This site on protein adenylyltransferase posed a problem of mixed chemistry. Its largely helical surface placed nonpolar side chains among acidic and basic ones, so a binder had to cover the former without stranding the charges. All structures and binding outcomes described here are predictions, untested by experiment.

Target sequence: MGFRKYKYNQIHRTSAMNLEELLRSRRAEILAIAEKYGVRNVRIFGSVARGEADDESDVDLLVEPMPGFTLLKSSAMSRELERLLGRRVDVVSERGLRERIRDRVLKEAVPL

Starting nanobody (VHH): EVQLVESGGGLVQAGGSLRLSCVASGIIVSEVALAWYRQPPGNERDWVATIAGKLELYADSVKGRFTVSRDNAKNTLYLQMNSLEPEDTATYYCWDVERRIWGQGTLVTVSS

Computed backbone of the complex, before any changes:
């Protein structure tokens, strides 16, 4: 019983660090996908930005859209990033932020 | 100081091939996201392809005909262009995605 609890705690800590390490190690690839979809200024928000992410956490990305960016392109970008990262990714443009949460998201967002 | 220098453009008949080169200095091509853009006469620059890590991304109009690659020892980005069409006529530019730096461009003319 104690041995299993120890390994479980180690796995959870490793998974949280692995997500942040994954994003860092795939940074150039994430930026390449962002370039394809016409967005820039990619930032992380949500649980990853707050240091609260676990192995089931979504990745929340905040982007600055260039002309021609649409909700269809946002969905396509999310799916391509999910294939790259192996977990759910939400891509939110600055212009799509709801007024109620805008200040909080912009304050917590960190550069990729 | 980052510099990108393109070469390899020229006149080619439809159905032909060309390989463009972009020699980089001030960056390491294997560590960054690099892209090719093209500007047809009288038009805006259009995204063509991006490479980052093992990821290669292509515009729909060039998929299956163009291949982006790198030679890390020469610190050089390539664009192999096959089955060229008159619509591929443009000035081709190398682009550092994160640093937002352009090369000077190389002209490709595809004659029918």
């Amino acid at each position: 019983m104690g041995f299993r609890k120890y390994k479980y705690n180690q796995i959870h800590r490793t998974s949280a660090m692995n997500l942040e390490e994954l994003l860092r190690s795939r940074r150039a690839e994430i930026l390449a996908i962002a370039e394809k979809y016409g967005v820039r200024n990619v930032r992380i928000f949500g649980s990853v930005a707050r240091g609260e992410a676990d192995d089931e956490s979504d990745v929340d990305l905040l982007v600055e859209p260039m002309p021609g960016f649409t909700l269809l392109k946002s969905s396509a970008m999310s799916r391509e990033l999910e294939r790259l990262l192996g977990r759910r990714v939400d891509v939110v443009s600055e212009r799509g932020l709801r007024e109620r949460i805008r200040d909080r998201v912009l304050k917590e967002a960190v550069p990729l | 100081e980052v510099q990108l220098v393109e070469s390899g453009g020229g006149l080619v008949q439809a159905g032909g091939s060309l390989r463009l080169s972009c020699v980089a200095s001030g960056i390491i091509v294997s560590e960054v996201a690099l892209a090719w853009y093209r500007q047809p006469p009288g038009n805006e620059r259009d995204w063509v392809a991006t490479i980052a890590g093992k990821l290669e991304l292509y515009a729909d109009s060039v998929k299956g005909r163009f291949t982006v690659s790198r030679d890390n020892a020469k610190n050089t980005l390539y664009l192999q262009m096959n089955s060229l069409e008159p619509e591929d006529t443009a000035t081709y530019y190398c682009w550092d995605v994160e640093r937002r730096i352009w090369g000077q461009g190389t002209l490709v003319t595809v004659s029918s």

Residues are numbered sequentially along each chain, not by an antibody scheme. Every swap was made in the binder, and each candidate was built on and compared with the template, the best design up to that point.

The first candidate changed glycine 53 to leucine and leucine 57 to asparagine, both in CDR2, and would be expected to bind more weakly than the template. Leu53 rested against target Glu29, which glycine had only grazed. However, Leu57 had covered target Ala32, Ile33 and Lys36, whereas Asn57 reached only Lys36. Uncovering the nonpolar pair probably outweighed the gain.

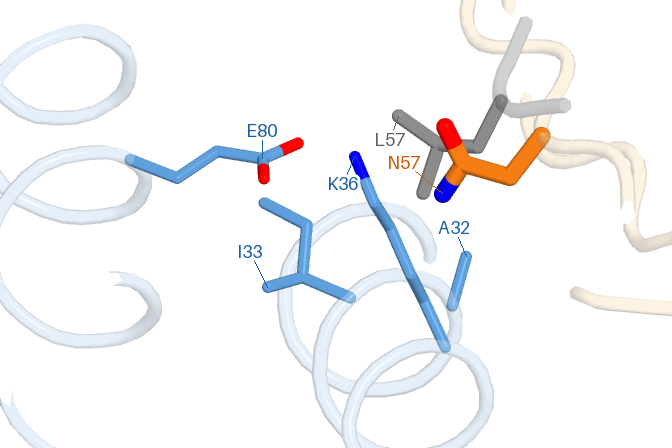
Leucine 57 to asparagine near target Ala32, Ile33, Lys36 and Glu80, with the old side chain gray, the new one orange and target residues blue. Here and below, any dashes link polar atoms that lie close in one sampled model; the discussion ignores those that don't recur across predictions.

The candidate with leucine 57 to glutamine and, in CDR3, arginine 100 to lysine behaved in the model as a severely compromised binder. No reliable binding arrangement emerged. Lysine kept the positive charge that had sat near target Arg40, so placing another polar amide over the nonpolar patch was the likelier cause.

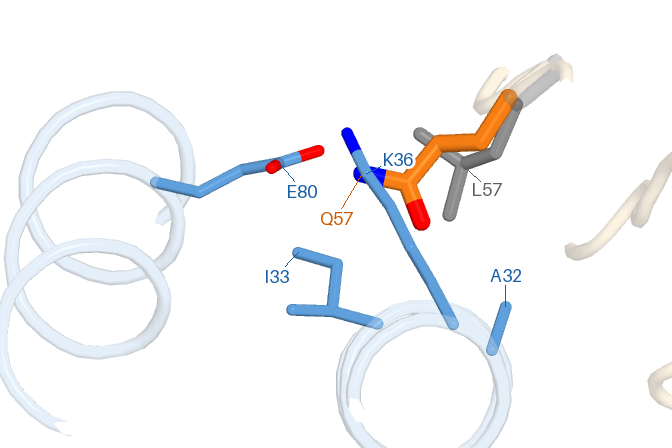
Leucine 57 to glutamine, overlaid on the template's pose near target Ala32, Ile33 and Lys36.

For leucine 55 to arginine with leucine 57 to arginine, predicted binding was far lower, and the complex could not be modelled with confidence. Leu55 had lain against target Glu29 and shared Ile33 with Leu57. Arginines would replace that hydrocarbon cover with charge, some of it beside target Lys36.

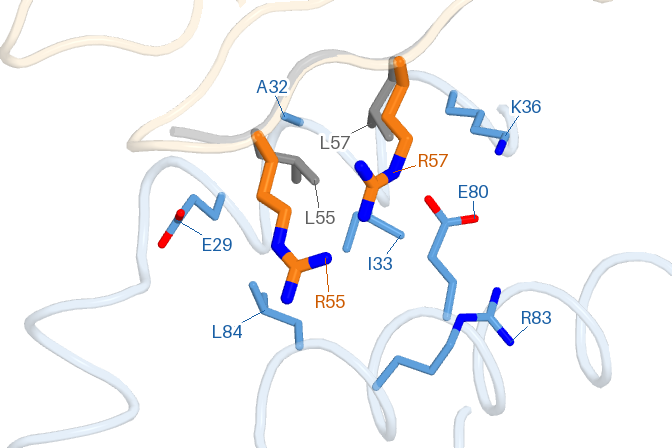
Both leucine-to-arginine swaps, at 55 and 57, overlaid on the template's pose near target Glu29, Ala32, Ile33 and Lys36.

According to the model, alanine 33 to valine in CDR1 with alanine 52 to methionine in CDR2 likely diminished binding greatly. No dependable pose was found. Binder Ala33 had touched target Ala32, and Ala52 had fitted against target Ala28 and Glu29. Methionine may have been too long for that close approach, although neither swap was tested alone.

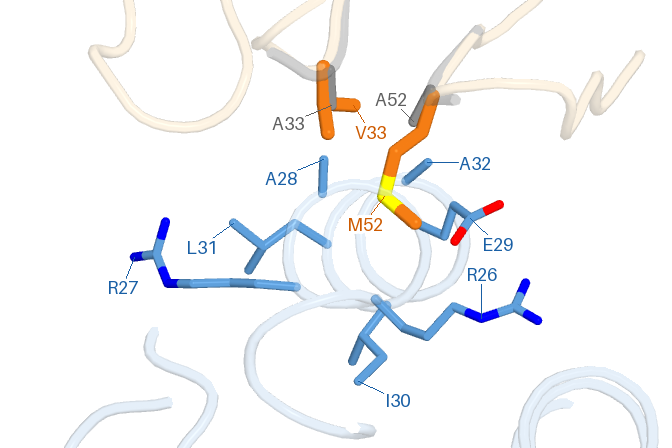
Alanine 52 to methionine and alanine 33 to valine, overlaid on the template's pose near target Ala28, Glu29 and Ala32.

The binder bearing threonine 50 to tyrosine in CDR2 and valine 97 to alanine in CDR3 was predicted to engage far less tightly than the template. Its placement was uncertain. A ring could have crowded target Ala32, where Thr50 had sat, while alanine would shorten the reach toward target Leu31 and Glu35.

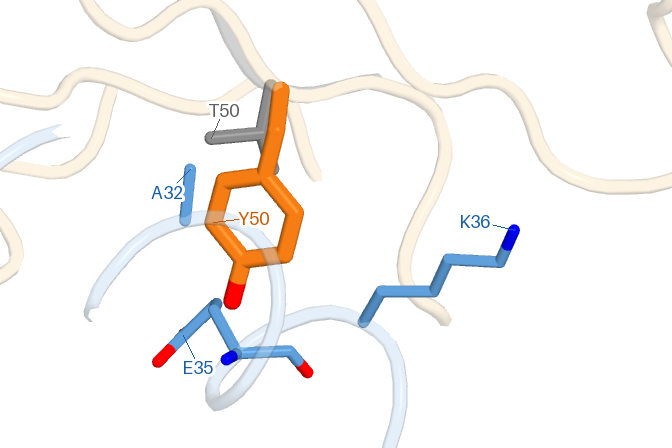
Threonine 50 to tyrosine, overlaid on the template's pose near target Ala32, Glu35 and Lys36.

With valine 32 to aspartate in CDR1 and valine 97 to threonine, one would expect much weaker binding. Thr97 stayed against target Glu35 and hydrogen-bonded to it, but lost valine's contact with target Leu31. Asp32 gave up a marginal contact with target Ala28. The new hydrogen bond apparently did not compensate for making both positions polar.

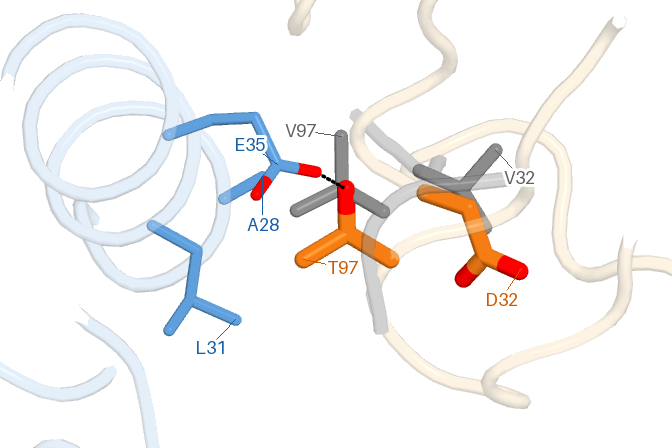
Valine 97 to threonine and valine 32 to aspartate, with target Ala28, Leu31 and Glu35.

The candidate combining glutamate 31 to serine in CDR1 with glycine 53 to asparagine behaved computationally as an improved binder. Ser31, like the glutamate, only brushed target Ala28, but Asn53 settled against target Glu29. An amide suits an acidic neighbor, and removing a negative charge nearby may also have helped. This candidate became the template.

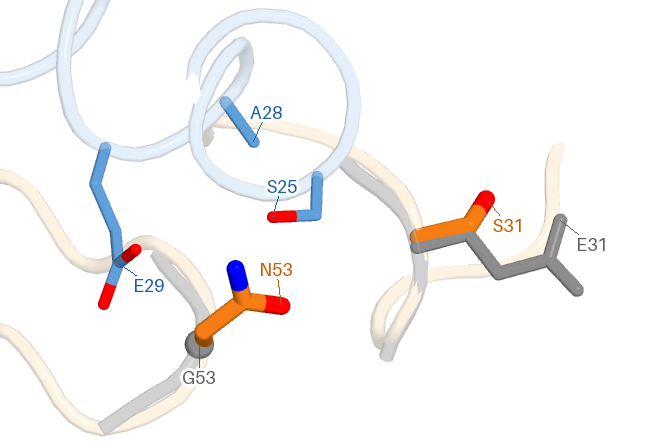
Glycine 53 to asparagine and glutamate 31 to serine, with target Ser25, Ala28 and Glu29.

For alanine 33 to leucine with glutamate 98 to tyrosine in CDR3, modelled binding was far lower, with no trustworthy pose. Binder Ala33 had met target Ala32, while Glu98 had formed a salt bridge with target Arg27 and leaned on target Leu31. Neutral tyrosine could not preserve that charge pair, a plausible source of the loss.

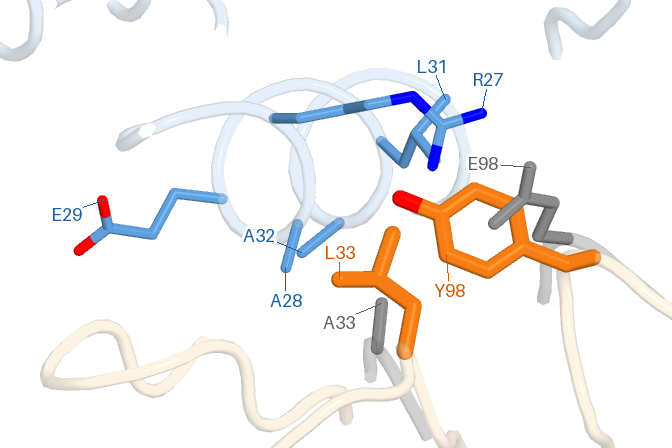
Glutamate 98 to tyrosine and alanine 33 to leucine, overlaid on the template's pose near target Arg27, Leu31 and Ala32.

From what the model indicated, valine 32 to threonine with glutamate 98 to tyrosine likely reduced binding sharply. The binder found no settled position. Because Val32 had scarcely reached target Ala28, suspicion fell again on the missing salt bridge to target Arg27.

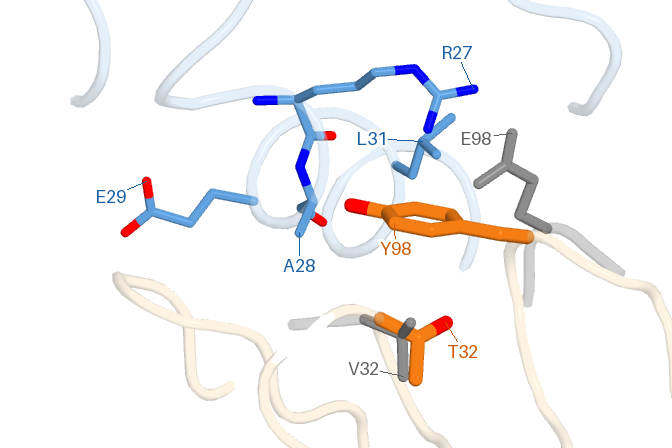
Glutamate 98 to tyrosine and valine 32 to threonine, overlaid on the template's pose near target Arg27, Ala28 and Leu31.

The binder bearing valine 32 to threonine and alanine 33 to leucine was predicted to engage far less tightly, and could not be placed reliably. Glu98 was intact here, so the CDR1 swaps were themselves costly in this combination. The modest original contacts with target Ala28 and Ala32 did not explain why.

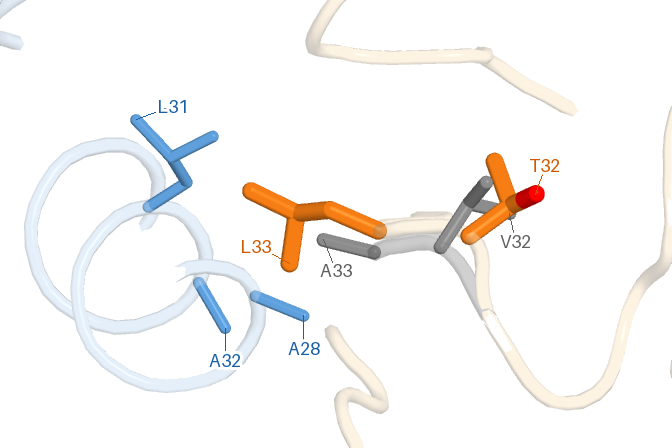
Alanine 33 to leucine and valine 32 to threonine, overlaid on the template's pose near target Ala28, Leu31 and Ala32.

The candidate with alanine 33 to leucine and arginine 100 to glutamine would be expected to bind much more weakly. No credible complex resulted. Glutamine removed a positive charge from beside target Arg40, which should have eased repulsion, but any benefit went unseen with leucine in place of the small side chain facing target Ala32.

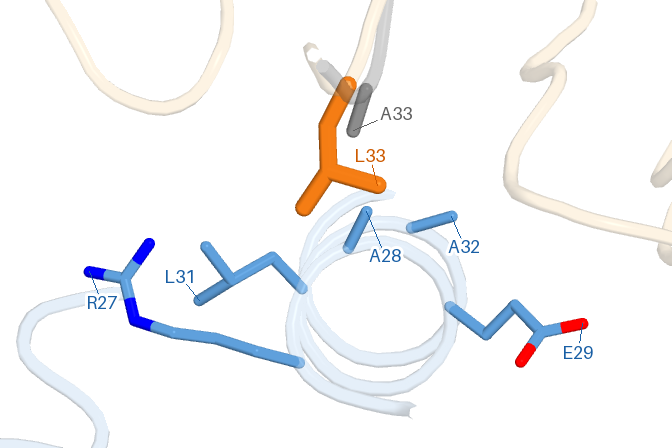
Alanine 33 to leucine, overlaid on the template's pose near target Ala28, Leu31 and Ala32.

The candidate pairing glutamate 56 to isoleucine in CDR2 with glutamate 98 to tyrosine behaved in prediction as a badly compromised binder. Position 56 made no lasting target contact with either residue. The pose shifted, and Tyr98 lay against target Ala34, Glu35, Val39 and Arg40, with a backbone hydrogen bond to Arg40. These contacts seemed a poor substitute for the salt bridge to target Arg27.

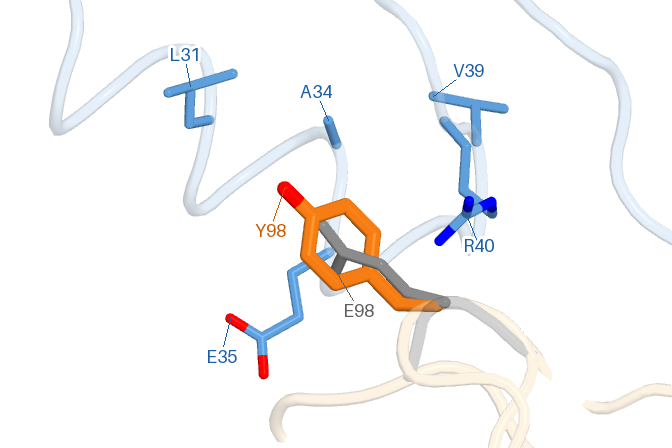
Glutamate 98 to tyrosine, with the old binder overlaid on the new pose near target Ala34, Glu35, Val39 and Arg40.

For lysine 54 to arginine in CDR2 with leucine 57 to arginine, computed binding was far lower, and no pose was convincing. The conservative swap at 54 affected a residue with no stable target contact. The more probable cause was charge at 57, facing target Ala32, Ile33 and Lys36.

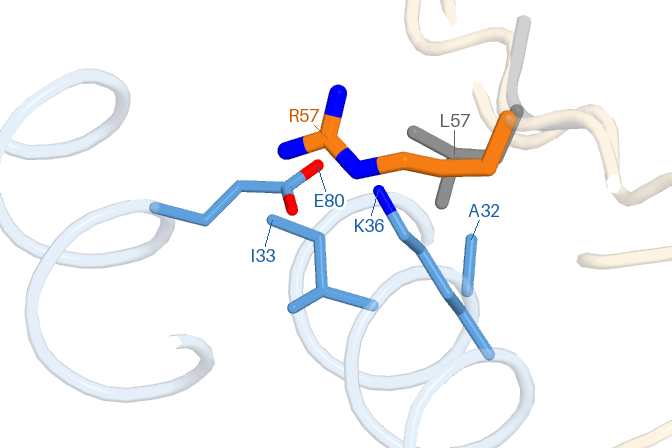
Leucine 57 to arginine, overlaid on the template's pose near target Ala32, Ile33 and Lys36.

According to the model, alanine 33 to leucine with lysine 54 to glutamate likely enhanced binding. Leu33 kept the contact with target Ala32 and extended to target Leu31, which binder Val97 no longer touched. Glu54, like lysine, made no persistent target contact. Leucine evidently could fit at 33, but the contacts did not explain why it did so here and not with its earlier partners. The charge reversal may have acted indirectly. Both swaps entered the template.

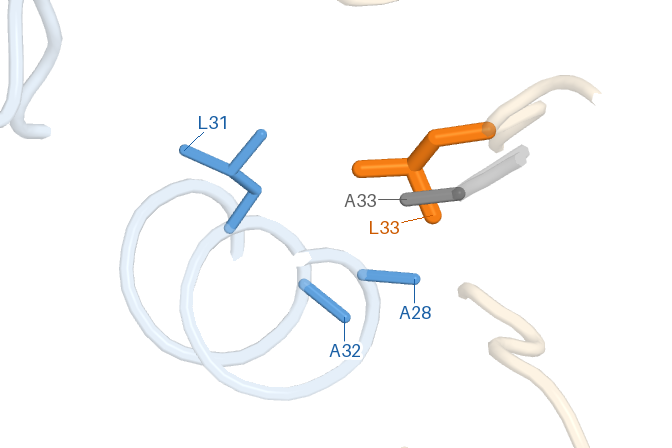
Alanine 33 to leucine, with target Ala28, Leu31 and Ala32.

The binder bearing leucine 33 to proline and threonine 50 to isoleucine was predicted to engage more tightly than the template. Pro33 retained target Leu31 and exchanged Ala32 for Ala28. Ile50 covered target Ala32, as threonine had, and also reached Glu35 and Lys36, presumably along their hydrocarbon stems. In the binder's framework, Tyr37 stopped pressing against target Glu35 but kept its hydrogen bond, and Lys63 no longer sat near the like-charged target Lys36. Broader nonpolar cover and less repulsion may both have contributed. This became the new template.

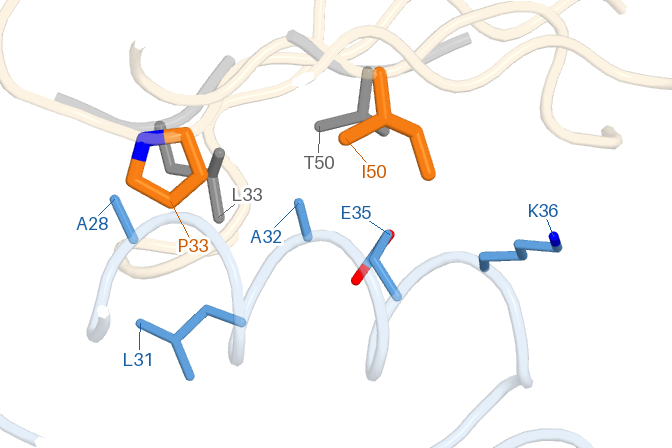
Leucine 33 to proline and threonine 50 to isoleucine, with target Ala28, Leu31, Ala32, Glu35 and Lys36.

With leucine 55 to serine and leucine 57 to valine, one would expect far weaker binding. The model gave no assured placement. Both replacements were shorter than leucine and one was polar, so together they probably left target Ile33 poorly covered.

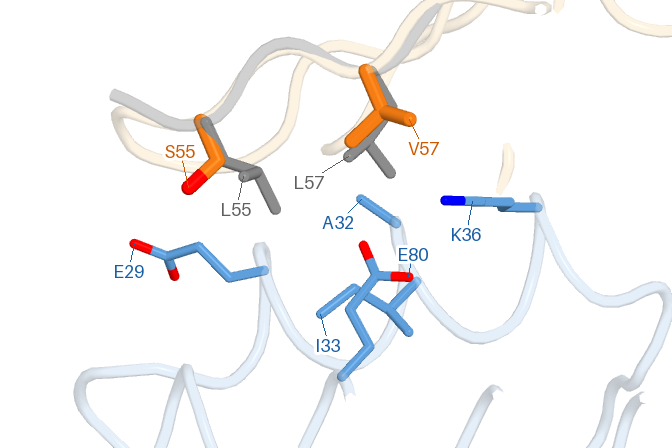
Leucine 57 to valine and leucine 55 to serine, overlaid on the template's pose near target Glu29, Ala32, Ile33 and Lys36.

The candidate with leucine 55 to valine and arginine 100 to threonine behaved in the model as a compromised binder. Val55 still met target Glu29 but fell short of Ile33. Thr100 removed the like-charge pairing with target Arg40 without forming a stable contact, and binder Tyr37 again rested against target Glu35. Losing Ile33 appeared to outweigh these gains.

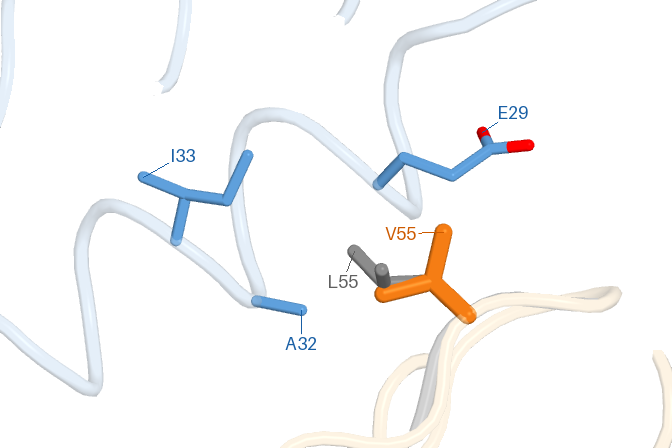
Leucine 55 to valine, with target Glu29, Ala32 and Ile33.

For alanine 52 to serine with leucine 55 to tyrosine, predicted binding was far lower. Tyr55 kept target Glu29 and Ile33 and added a hydrogen bond to target Glu80. Ser52 stayed against target Ala28 and hydrogen-bonded to its backbone, but lost Glu29. Binder Pro33 also parted from target Ala28, and Asn53 no longer nestled against Glu29, suggesting that the new bonds came at the expense of close fit.

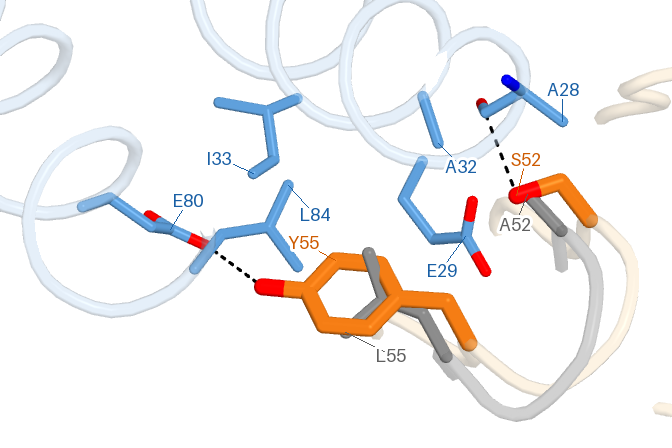
Leucine 55 to tyrosine and alanine 52 to serine, with target Ala28, Glu29, Ile33 and Glu80.

From what the model indicated, asparagine 53 to isoleucine with leucine 57 to phenylalanine likely had little effect on binding. Phe57 preserved leucine's contacts and added target Glu80. Asn53 had touched and hydrogen-bonded to target Glu29, whereas Ile53 leaned on target Ala28 and bonded to Glu29 through the backbone. Binder Glu54 gained a salt bridge with target Arg26 and a backbone hydrogen bond to Glu29, but also approached that residue's negative charge. Gains and losses may have cancelled, and the template was kept.

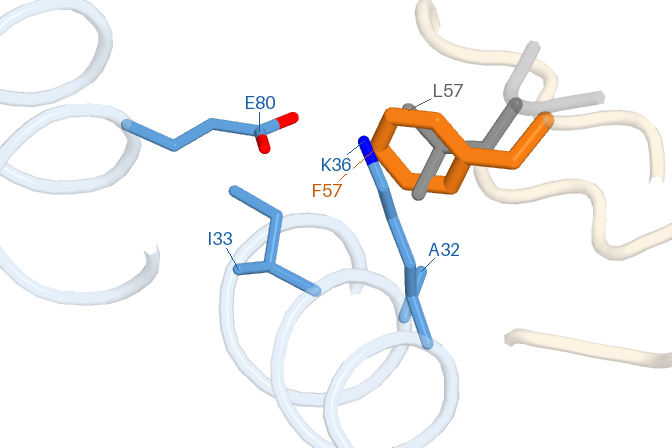
Leucine 57 to phenylalanine, with target Ala32, Ile33, Lys36 and Glu80.

The best design overall therefore carried glutamate 31 to serine, alanine 33 to proline, threonine 50 to isoleucine, glycine 53 to asparagine and lysine 54 to glutamate. Its interface was modelled with confidence, and its predicted binding was far better than that of the starting nanobody.

Final sequence: EVQLVESGGGLVQAGGSLRLSCVASGIIVSSVPLAWYRQPPGNERDWVAIIANELELYADSVKGRFTVSRDNAKNTLYLQMNSLEPEDTATYYCWDVERRIWGQGTLVTVSS

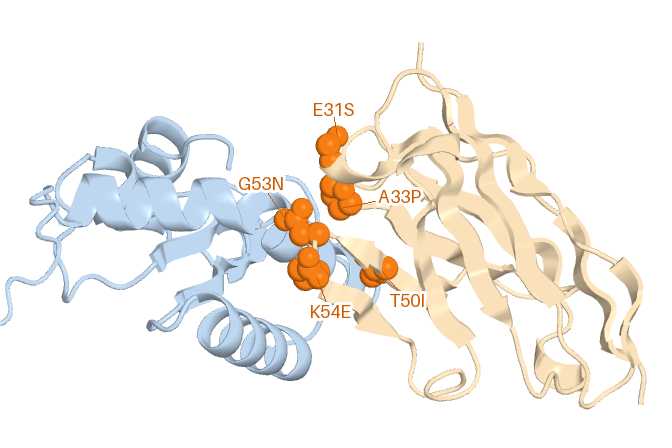
The final complex, with the target pale blue, the binder pale orange and side chains differing from the start as orange spheres.

The predictions favored nonpolar cover along the target helix from Ala28 to Lys36. Binder Leu55 and Leu57 shared target Ile33, Pro33 and Ile50 covered the neighboring surface, and the small Ala52 allowed a close approach. Val97 and framework Trp47 lay against target Glu35 and Lys36, respectively. Around this core, the favored design matched target charges with polar partners: binder Glu98 with Arg27, Asn53 with Glu29, and Tyr37 and Trp95, never varied, with Glu35.

The predictions disfavored shorter, polar or charged residues at binder positions 55 and 57, although a candidate with phenylalanine at 57 held level. They also disfavored tyrosine at 50 or 98, larger side chains at 52, and hydrogen bonds gained at the cost of snug contact. No candidate that relieved the repulsion at binder Arg100 improved. Because swaps always came in pairs, these preferences remained inferences, and leucine at 33 showed how strongly a predicted outcome could depend on the accompanying swap.